Antibody variants against a cysteine-rich CPCC domain-containing protein

The surface that this antibody Fv covers on its target, a cysteine-rich CPCC domain-containing protein from Bacillota, consists mostly of loops, with a few strand residues and one face of a helix. It mixes acidic and aromatic side chains with a short basic stretch.

Target sequence: MENICPVCNYNKLFEPPYDSDGYGSDEICPCCGFQFGCDDYPDKMESQRRWREEWIKKGCIWFSKGRPAPYQWNAKEQLNKKND

Starting design: VH: EVQLVESGGGLVQPGGSLRLSCAASGFTVSDDKMNWVRQAPGKGLEWVGEIDAEARFGTTHYAESVKGRFTISRDDSKNSLYLQMNSLKTEDTAVYYCARADRGYYSDSYYPNRESPWGQGTTVTVSS VL: DIVMTQTPLSLSVTPGQPASISCKSSQSFLRRSRKRYINWVLQKPGQSPQRLIYEASNLDSGVPDRFSGSGSGTDFTLKISRVEAEDVGVYYCMQGLYLWTFGQGTKLEIK

Predicted complex (target, then binder):
């Protein structure tokens, strides 16, 4: 079970973004701001791709004010990271 | 107190254009998802479109019946929401309301908006 | 789009009697039932819509406690325990999770 954001690859979500039935967690990714189960309508994959494009275009700004970015966080490294 | 006031309605010929305004007070319009809803004479409520919070890229979505003809925008300096309507059809005749989304955000936390009023509406009549 | 289907579409009630309006959605809110993105909106004659109930069961400020909302999954209900004259109007259920959609409306009248 992976706690990884499919939009920005942030890997410390509180829970998996989708369950085995495909329902979203309602968690808002602290990194990119995508809300699983809300922002993925009408097409999950296309919505995620568009959100990623906008997030990158706007400079990969860390979204959350309450959950700080990890120490020495780097968006390019995160986006290129292979998941274990 | 949260308030919304729509304006800019009027009589226009088919094919014409009209711009509606929604002035907000009691909250910052760019912090919330905002919606336009219309009601044709004697009909029910029909969603027209939305614009998301600025922190969420101001993403817009539109009903299929208006896509490509209507554009939603915001002016933060006036705390106002706009609906630009082009290529108007008689079917667009309605009272138009702006409405605050039923939820708000603080950072990555989600809350139901305690105050989510509708405006009084502005009437658009598209007729020869 | 998520289709919201209301029944009945028209309701004529003797004052003091109960009323019940059903709303069914084309998609389940089962996992999300705790958040209950279902609202009920009332449009009184000659007025703009006003939110009555949010998150399926929470009354907005100033709404009399004779109103109640319930439901989960695909089935939601608005009840009025004792209908009064000021309750006339059109009641809409709606979902605010994905691109807002409204039920057809239920017109409540006093007979």
């Amino acid at each position: 079970m992976e706690n990884i954001c499919p939009v920005c690859n942030y890997n410390k979500l509180f829970e998996p973004p989708y369950d085995s039935d495909g329902y979203g967690s309602d968690e808002i990714c602290p990194c990119c701001g995508f809300q699983f189960g809300c922002d993925d309508y009408p097409d999950k994959m296309e919505s995620q791709r568009r959100w990623r494009e906008e997030w990158i275009k706007k400079g990969c700004i860390w979204f959350s004010k309450g959950r700080p970015a990890p120490y020495q966080w780097n968006a390019k490294e995160q986006l290129n990271k292979k998941n274990d | 107190e949260v308030q919304l006031v729509e304006s800019g309605g009027g009589l226009v010929q088919p094919g014409g254009s009209l711009r509606l305004s929604c002035a907000a007070s009691g909250f910052t319009v760019s912090d919330d998802k905002m919606n336009w809803v219309r009601q044709a004479p004697g009909k029910g409520l029909e969603w027209v479109g939305e614009i998301d919070a600025e922190a969420r890229f101001g993403t817009t979505h539109y009903a299929e019946s208006v896509k490509g003809r209507f554009t939603i925008s915001r002016d933060d300096s006036k705390n106002s929401l706009y609906l630009q309507m082009n290529s108007l059809k008689t079917e667009d005749t309605a009272v138009y309301y702006c409405a605050r989304a039923d939820r708000g955000y603080y950072s990555d936390s989600y809350y139901p908006n305690r105050e989510s009023p509708w405006g009084q509406g502005t009437t658009v009549t598209v007729s020869s | 789009d998520i289709v919201m289907t209301q029944t009945p579409l028209s309701l004529s009630v003797t004052p003091g009697q109960p009323a019940s309006i059903s709303c069914k959605s084309s998609q389940s809110f089962l996992r999300r039932s705790r958040k209950r993105y279902i609202n009920w909106v009332l449009q009184k004659p000659g007025q703009s819509p006003q939110r009555l109930i949010y998150e399926a069961s929470n009354l907005d400020s100033g709404v009399p406690d004779r109103f109640s909302g319930s439901g989960s999954g695909t089935d939601f209900t608005l009840k009025i325990s004792r209908v009064e004259a000021e309750d006339v109007g059109v009641y809409y259920c709606m979902q605010g999770l994905y691109l807002w959609t409204f039920g057809q409306g239920t017109k409540l009248e006093i007979k």

Binder residues are marked HC (heavy chain) or LC (light chain), unmarked residues belong to the target, and numbering is sequential along each chain. Nothing here is measured in a laboratory: every structure and every outcome is a computed prediction. Each candidate is built on, and compared with, the best design so far, called the working design.

1. The first candidate changes HC F to H at position 57 and LC L to V at position 97. The phenylalanine, in CDR-H2, lies against helix residues W51, E54, W55 and K58; the leucine, in CDR-L3, meets C38. The pair appears detrimental to predicted binding. Histidine keeps only W51 and E54, and valine merely grazes G37, so reduced nonpolar packing at either site may be responsible.

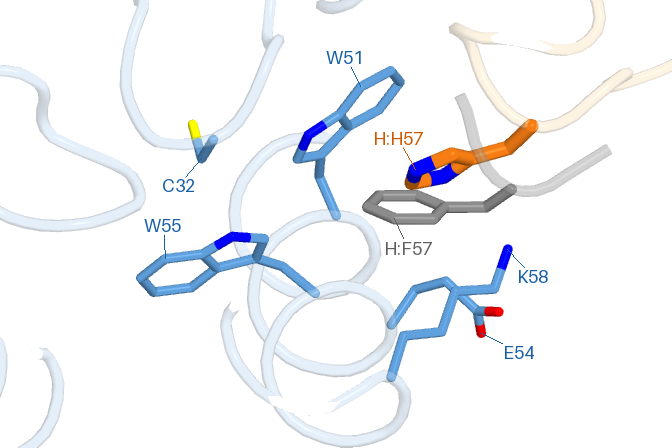
HC F to H at position 57 beside W51, E54, W55 and K58, with the old side chain gray, the new orange and target residues blue. Throughout, dashed lines are the polar contacts of just the one model drawn; the discussion ignores those that don't recur across predictions.

2. HC F to N at position 57 accompanies HC Y to M at position 110, a CDR-H3 site that brushes I28 and Q35. Relative to the working design, this candidate is predicted to bind far worse. Methionine keeps those faint contacts, but asparagine meets only E54, and LC R31 loses its salt bridge to D19. A small polar amide probably covers the helix tryptophans poorly.

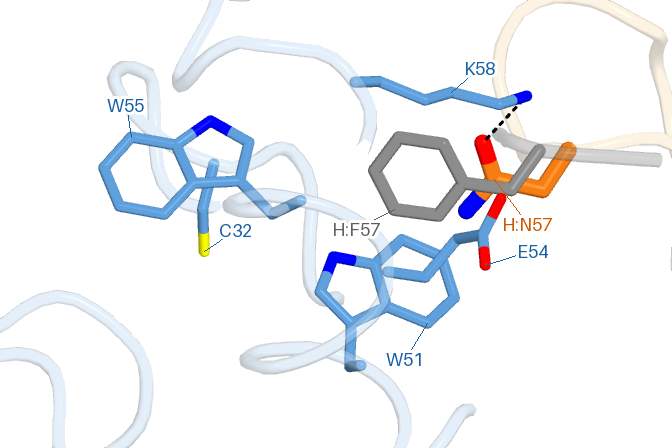
HC F to N at position 57, beside W51, E54, W55 and K58.

3. The edits are HC R to M at position 56 and HC R to L at position 103. The first arginine pairs with D39, hydrogen-bonds to the G33 backbone and rests on W51 and F63; the second has no stable contact. In simulations of the complex, the variant is predicted to bind far less favorably. No reliable pose emerges, though methionine plainly lacks arginine's charge and hydrogen-bond donors.

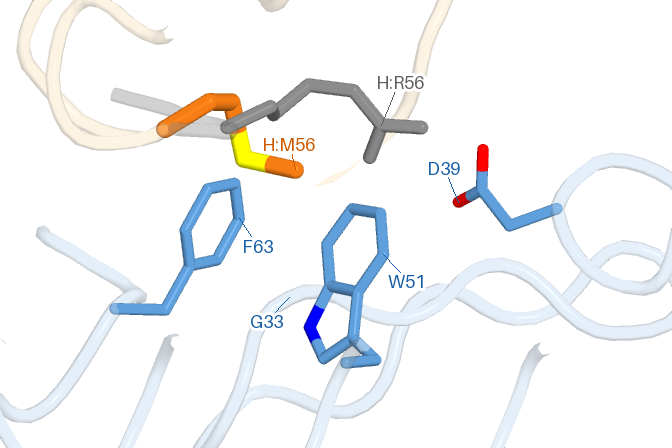
HC R to M at position 56, beside G33, D39, W51 and F63.

4. HC R to F at position 56 replaces the partner of D39, while HC S to D at position 107 replaces a serine bonded to S64 and the K65 backbone. Together they appear strongly detrimental to predicted binding. The binder cannot be placed with confidence; losing a positive charge and adding a negative one may suit this acidic target badly.

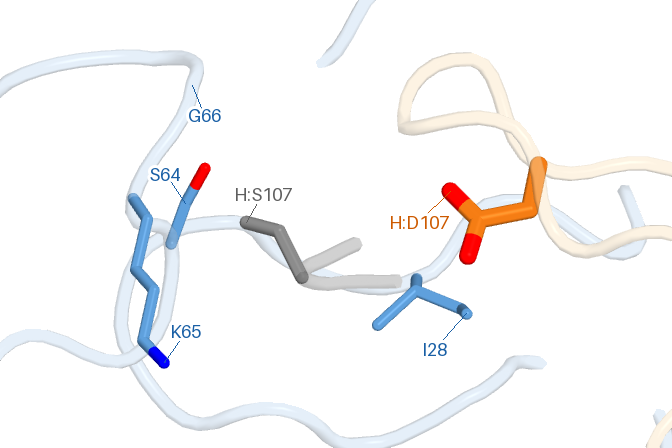
HC S to D at position 107, overlaid on the earlier pose near I28, S64, K65 and G66.

5. HC Y to D at position 106 and LC G to D at position 96 alter CDR3 residues without steady contacts. This candidate is expected to bind better and becomes the working design. HC D106 lightly approaches the F63–G66 loop, and LC D96 remains unengaged. HC A55 and HC Y105 gain packing against F63, and LC R32 against D19, while hydrogen bonds to Q35 and K65 disappear. The benefit may be indirect.

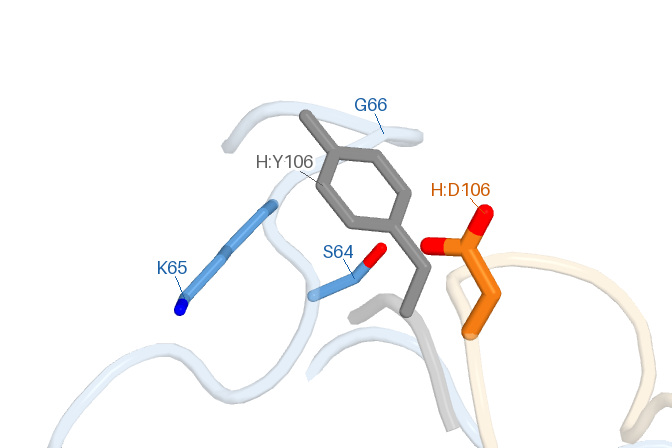
HC Y to D at position 106 near S64, K65 and G66, with the old binder overlaid on the new pose.

6. HC Y to K at position 110 removes a ring now resting on I28 and Q35; LC L to V at position 30 shortens an unengaged CDR-L1 residue. The variant is modelled as binding more favorably, and both edits are carried forward. Lysine finds no steady partner and valine only skims Y23, so the contacts do not explain the gain.

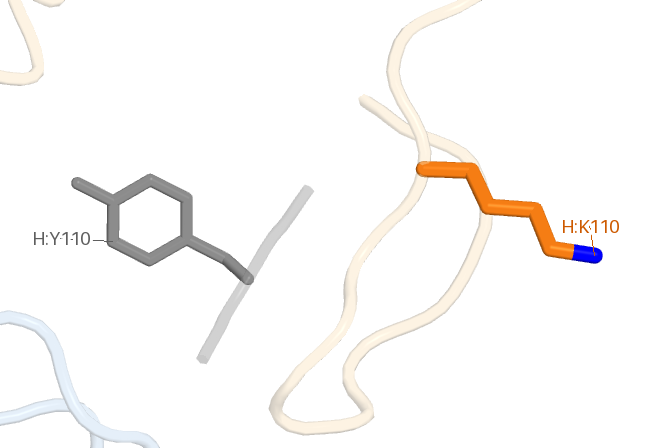
HC Y to K at position 110, with the old binder overlaid on the new pose and no target residue nearby.

7. HC F to N at position 57, against the helix, is combined with HC D to N at position 106, where aspartate now hydrogen-bonds to S64. The combination appears strongly detrimental to predicted binding. Its pose is uncertain, but the edit shared with candidate 2 points to the missing phenyl ring.

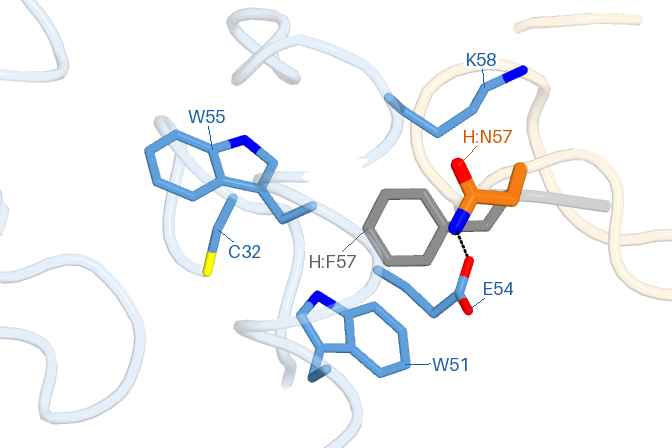
HC F to N at position 57, with C32, W51, E54, W55 and K58.

8. HC D to Y at position 106 and LC V to L at position 30 restore starting residues at sites touching S64 and, faintly, Y23. Relative to the working design, predicted binding is about the same, and neither edit is kept. Tyrosine leans on F63, perhaps offsetting the lost hydrogen bond, and leucine still skims Y23. Only HC K110 and LC D96 separate this candidate from the start, which suggests that at least one of them is useful.

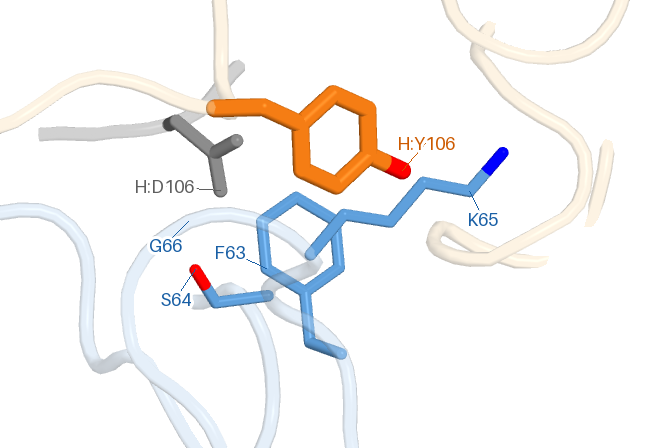
HC D to Y at position 106, beside F63, S64, K65 and G66.

9. LC R to D at position 31 and LC R to Y at position 32 replace arginines paired with D26 and E15, respectively. The variant is predicted to bind about as favorably as the working design, which stands. Aspartate grazes Y23, while tyrosine bonds backbone to backbone with G24 and meets G37, D40 and Y41. This packing and a new salt bridge from HC K110 to E15 may compensate.

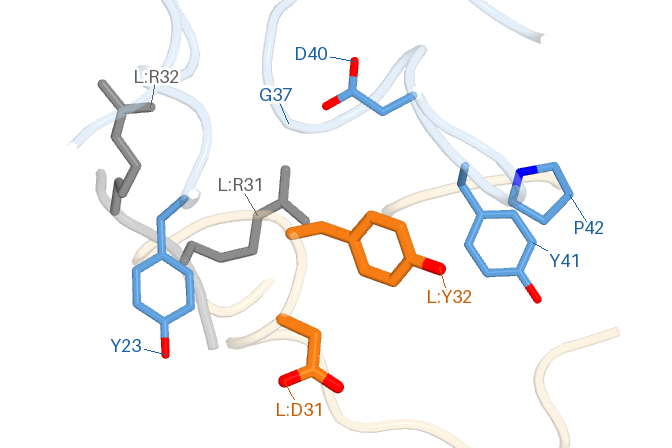
LC R to D at position 31 and R to Y at position 32 near Y23, G37, D40 and Y41, with the old binder overlaid on the new pose.

10. HC D to Y at position 106, the partner of S64, comes with LC Q to Y at position 27, which just reaches Y41. The pair appears detrimental to predicted binding. The tyrosines settle against I28 and Y41, respectively, but LC R31 loses its bonds to D26 and G37. Because candidate 8 tolerates the same HC edit, the bulky LC tyrosine is the likelier cause.

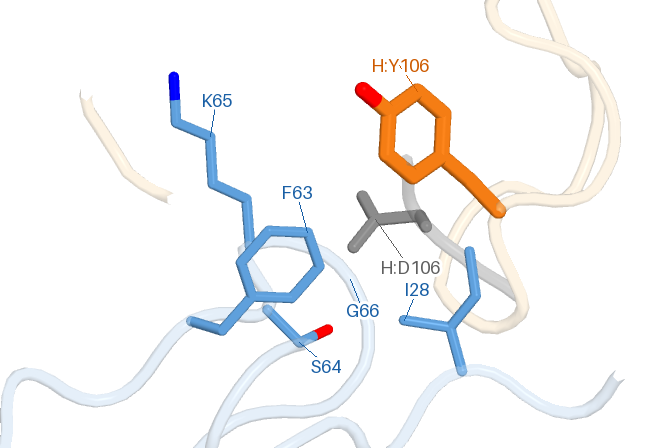
HC D to Y at position 106, beside I28 and the F63–G66 loop.

11. HC Y to N at position 111 alters a residue without steady contact, and LC Q to L at position 27 alters the glutamine skirting Y41. This candidate is predicted to bind better and becomes the working design. Asparagine stays unengaged, while leucine packs against Y41, joined by LC I2 and LC L97. A nonpolar cluster around that ring is a plausible reason, although neither edit is tested alone.

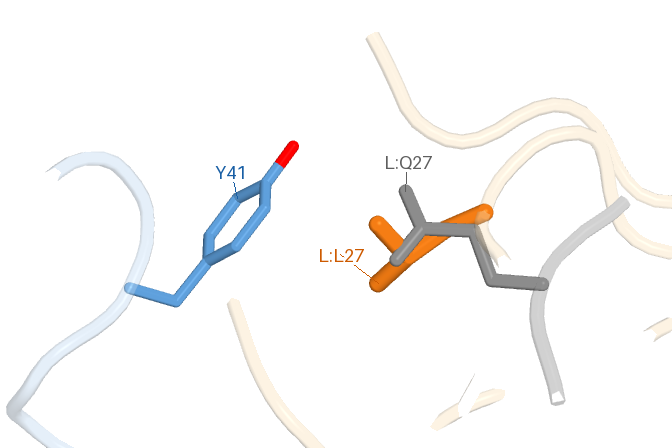
LC Q to L at position 27, beside Y41.

12. HC F to M at position 57, on the helix, accompanies HC D to I at position 106, whose aspartate now hydrogen-bonds to S64 and the backbones of K65 and G66. The variant's computed binding is far less favorable. Methionine retains the helix contacts and adds a backbone hydrogen bond to K58, whereas isoleucine scarcely reaches K65. The lost polar network probably matters, though a need for the ring cannot be excluded.

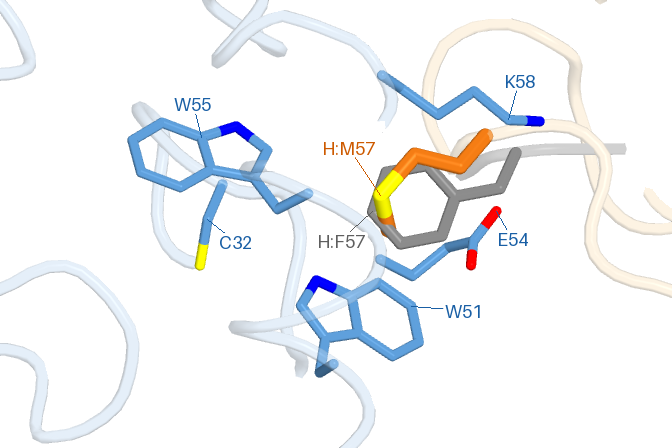
HC F to M at position 57, beside W51, E54, W55 and K58.

13. The edits are HC Y to E at position 105 and LC Y to R at position 37. The former tyrosine brushes I28 and F63; the latter hydrogen-bonds to D26 and Q35 and lies against C38. They appear strongly detrimental to predicted binding. Both new residues only graze Q35, and glutamate also nears D26. Loss of the LC tyrosine's bonds and repulsion between acids could each contribute.

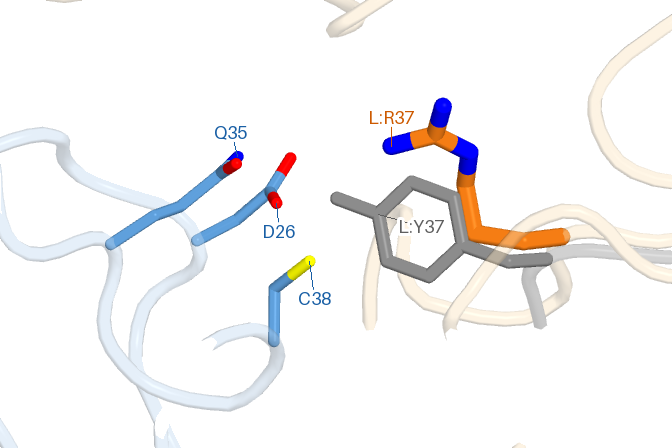
LC Y to R at position 37, beside D26, Q35 and C38.

14. HC R to Y at position 56 replaces the arginine bonded to G33 and D39, and HC G to A at position 104 alters a glycine whose backbone bonds to Q35. Relative to the working design, predicted binding is far worse. Tyrosine covers G33, W51 and F63 without the polar bonds, and alanine loses Q35. Packing alone apparently cannot make up for these losses.

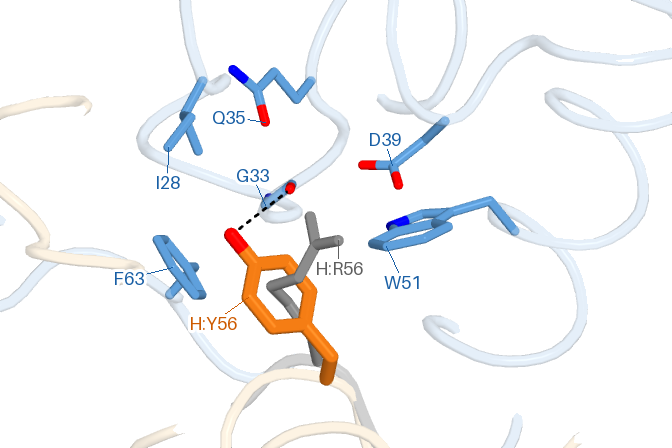
HC R to Y at position 56, beside G33, D39, W51 and F63.

15. HC D to H at position 106, at the S64 loop, is paired with LC R to Y at position 34, where arginine forms a salt bridge with E15 and contacts Y23 and S25. The variant is predicted to bind less favorably. Neither new ring holds a steady contact. Salt bridges from HC K110 to E15 and LC R36 to D26 may soften the loss.

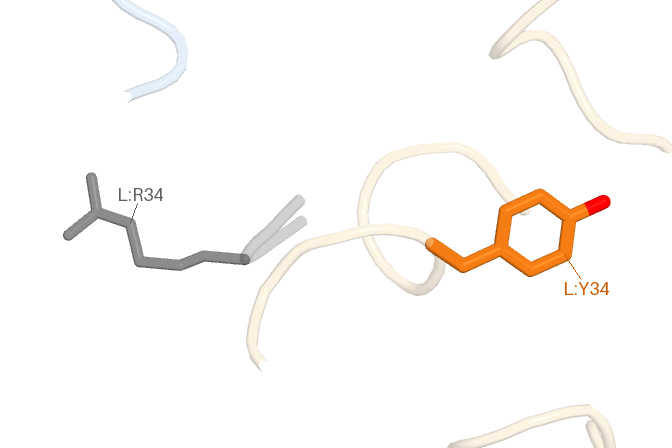
LC R to Y at position 34, with the old binder overlaid on the new pose and no target residue nearby.

16. HC D to Y at position 106, again at the S64 loop, joins LC V to E at position 30, on the edge of Y23. The pair appears detrimental to predicted binding. Glutamate still skims Y23, tyrosine only brushes I28 and Q35, and HC D31 loses its salt bridge to K65. Aspartate has more bonds to lose here than in candidate 8, which may explain the difference, as may the added LC charge.

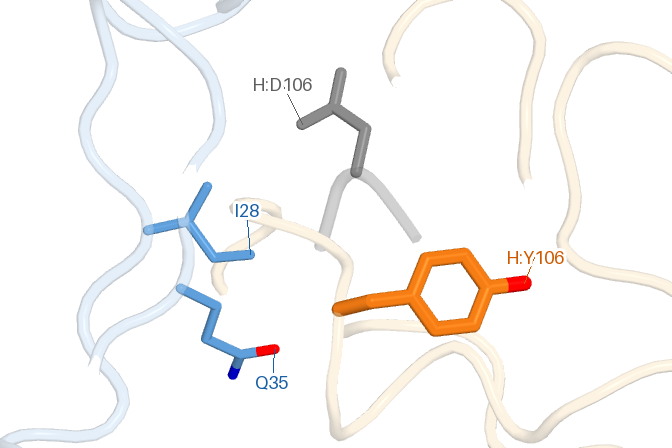
HC D to Y at position 106 near I28 and Q35, with the old binder overlaid on the new pose.

17. This candidate changes LC R to L at both positions 31 and 32. The first arginine now lies loosely along D21–Y23; the second meets Y41 and bonds to G24 through its backbone. Predicted binding is about the same, and the working design stands. LC L31 grazes Y23 and LC L32 preserves both interactions, which suggests that neither charge is needed.

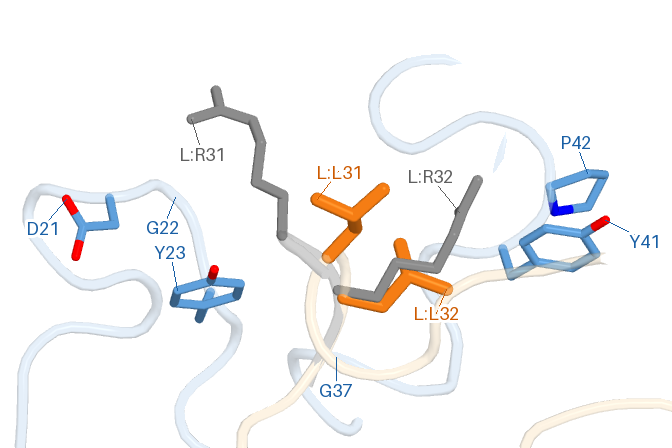
LC R to L at positions 31 and 32, beside D21, G22, Y23 and Y41.

18. HC A to L at position 55 enlarges a residue resting on F63, and LC R to M at position 31 alters the loose contact with D21–Y23. The variant is expected to bind about as favorably as the working design and is not adopted. Leucine reaches I61 as well as F63, and methionine grazes Y23. The extra packing may be too peripheral to matter.

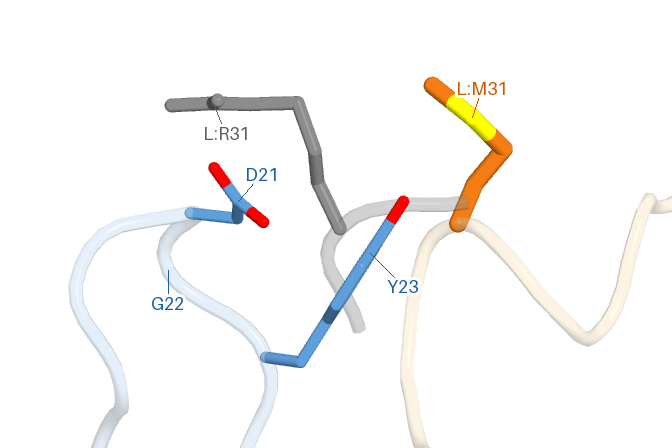
LC R to M at position 31, beside D21, G22 and Y23.

The best design overall is candidate 11, which has a confidently modelled interface and is predicted to bind far better than the start. It differs from the start at HC D106, HC K110, HC N111, LC L27, LC V30 and LC D96.

Final design: VH: EVQLVESGGGLVQPGGSLRLSCAASGFTVSDDKMNWVRQAPGKGLEWVGEIDAEARFGTTHYAESVKGRFTISRDDSKNSLYLQMNSLKTEDTAVYYCARADRGYDSDSKNPNRESPWGQGTTVTVSS VL: DIVMTQTPLSLSVTPGQPASISCKSSLSFVRRSRKRYINWVLQKPGQSPQRLIYEASNLDSGVPDRFSGSGSGTDFTLKISRVEAEDVGVYYCMQDLYLWTFGQGTKLEIK

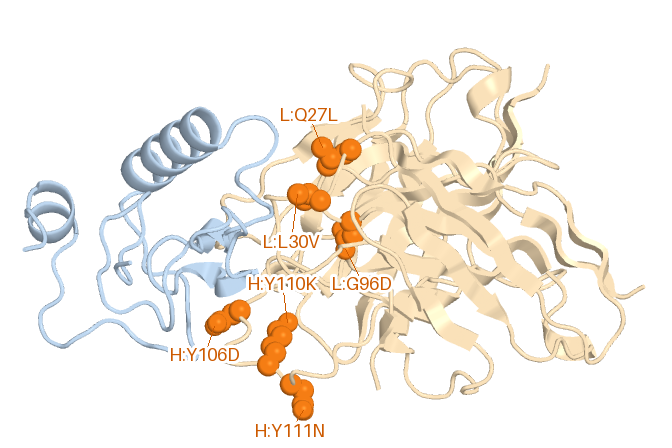
The whole final complex, with the target pale blue, the binder pale orange and side chains that differ from the start as orange spheres.

The predictions favor a binder anchored in CDR-H2, with HC R56 offering charge to D39 and a hydrogen bond to G33, and HC F57 covering W51 and W55. Every candidate replacing either fares far worse, although each also carries a second edit. In CDR-H3, they favor a small hydrogen-bond acceptor, HC D106, against the S64–G66 loop. They also favor HC K110 and LC D96 taken together, for reasons the contacts leave open. The final model places HC G104 at Q35 and pairs HC R103 with D39, HC D108 with R67 and HC D31 with K65.

On the light chain, the favored arrangement surrounds Y41 with the aliphatic LC I2, LC L27 and LC L97, keeps LC Y37 bonded to D26 and Q35, and sets LC R34 against E15. LC positions 31 and 32 and HC position 55 tolerate the replacements tried. The predictions argue against polar substitutes for HC F57, uncharged substitutes for HC R56 and, more tentatively, a large ring at LC position 27 or an acid at HC position 105, near D26.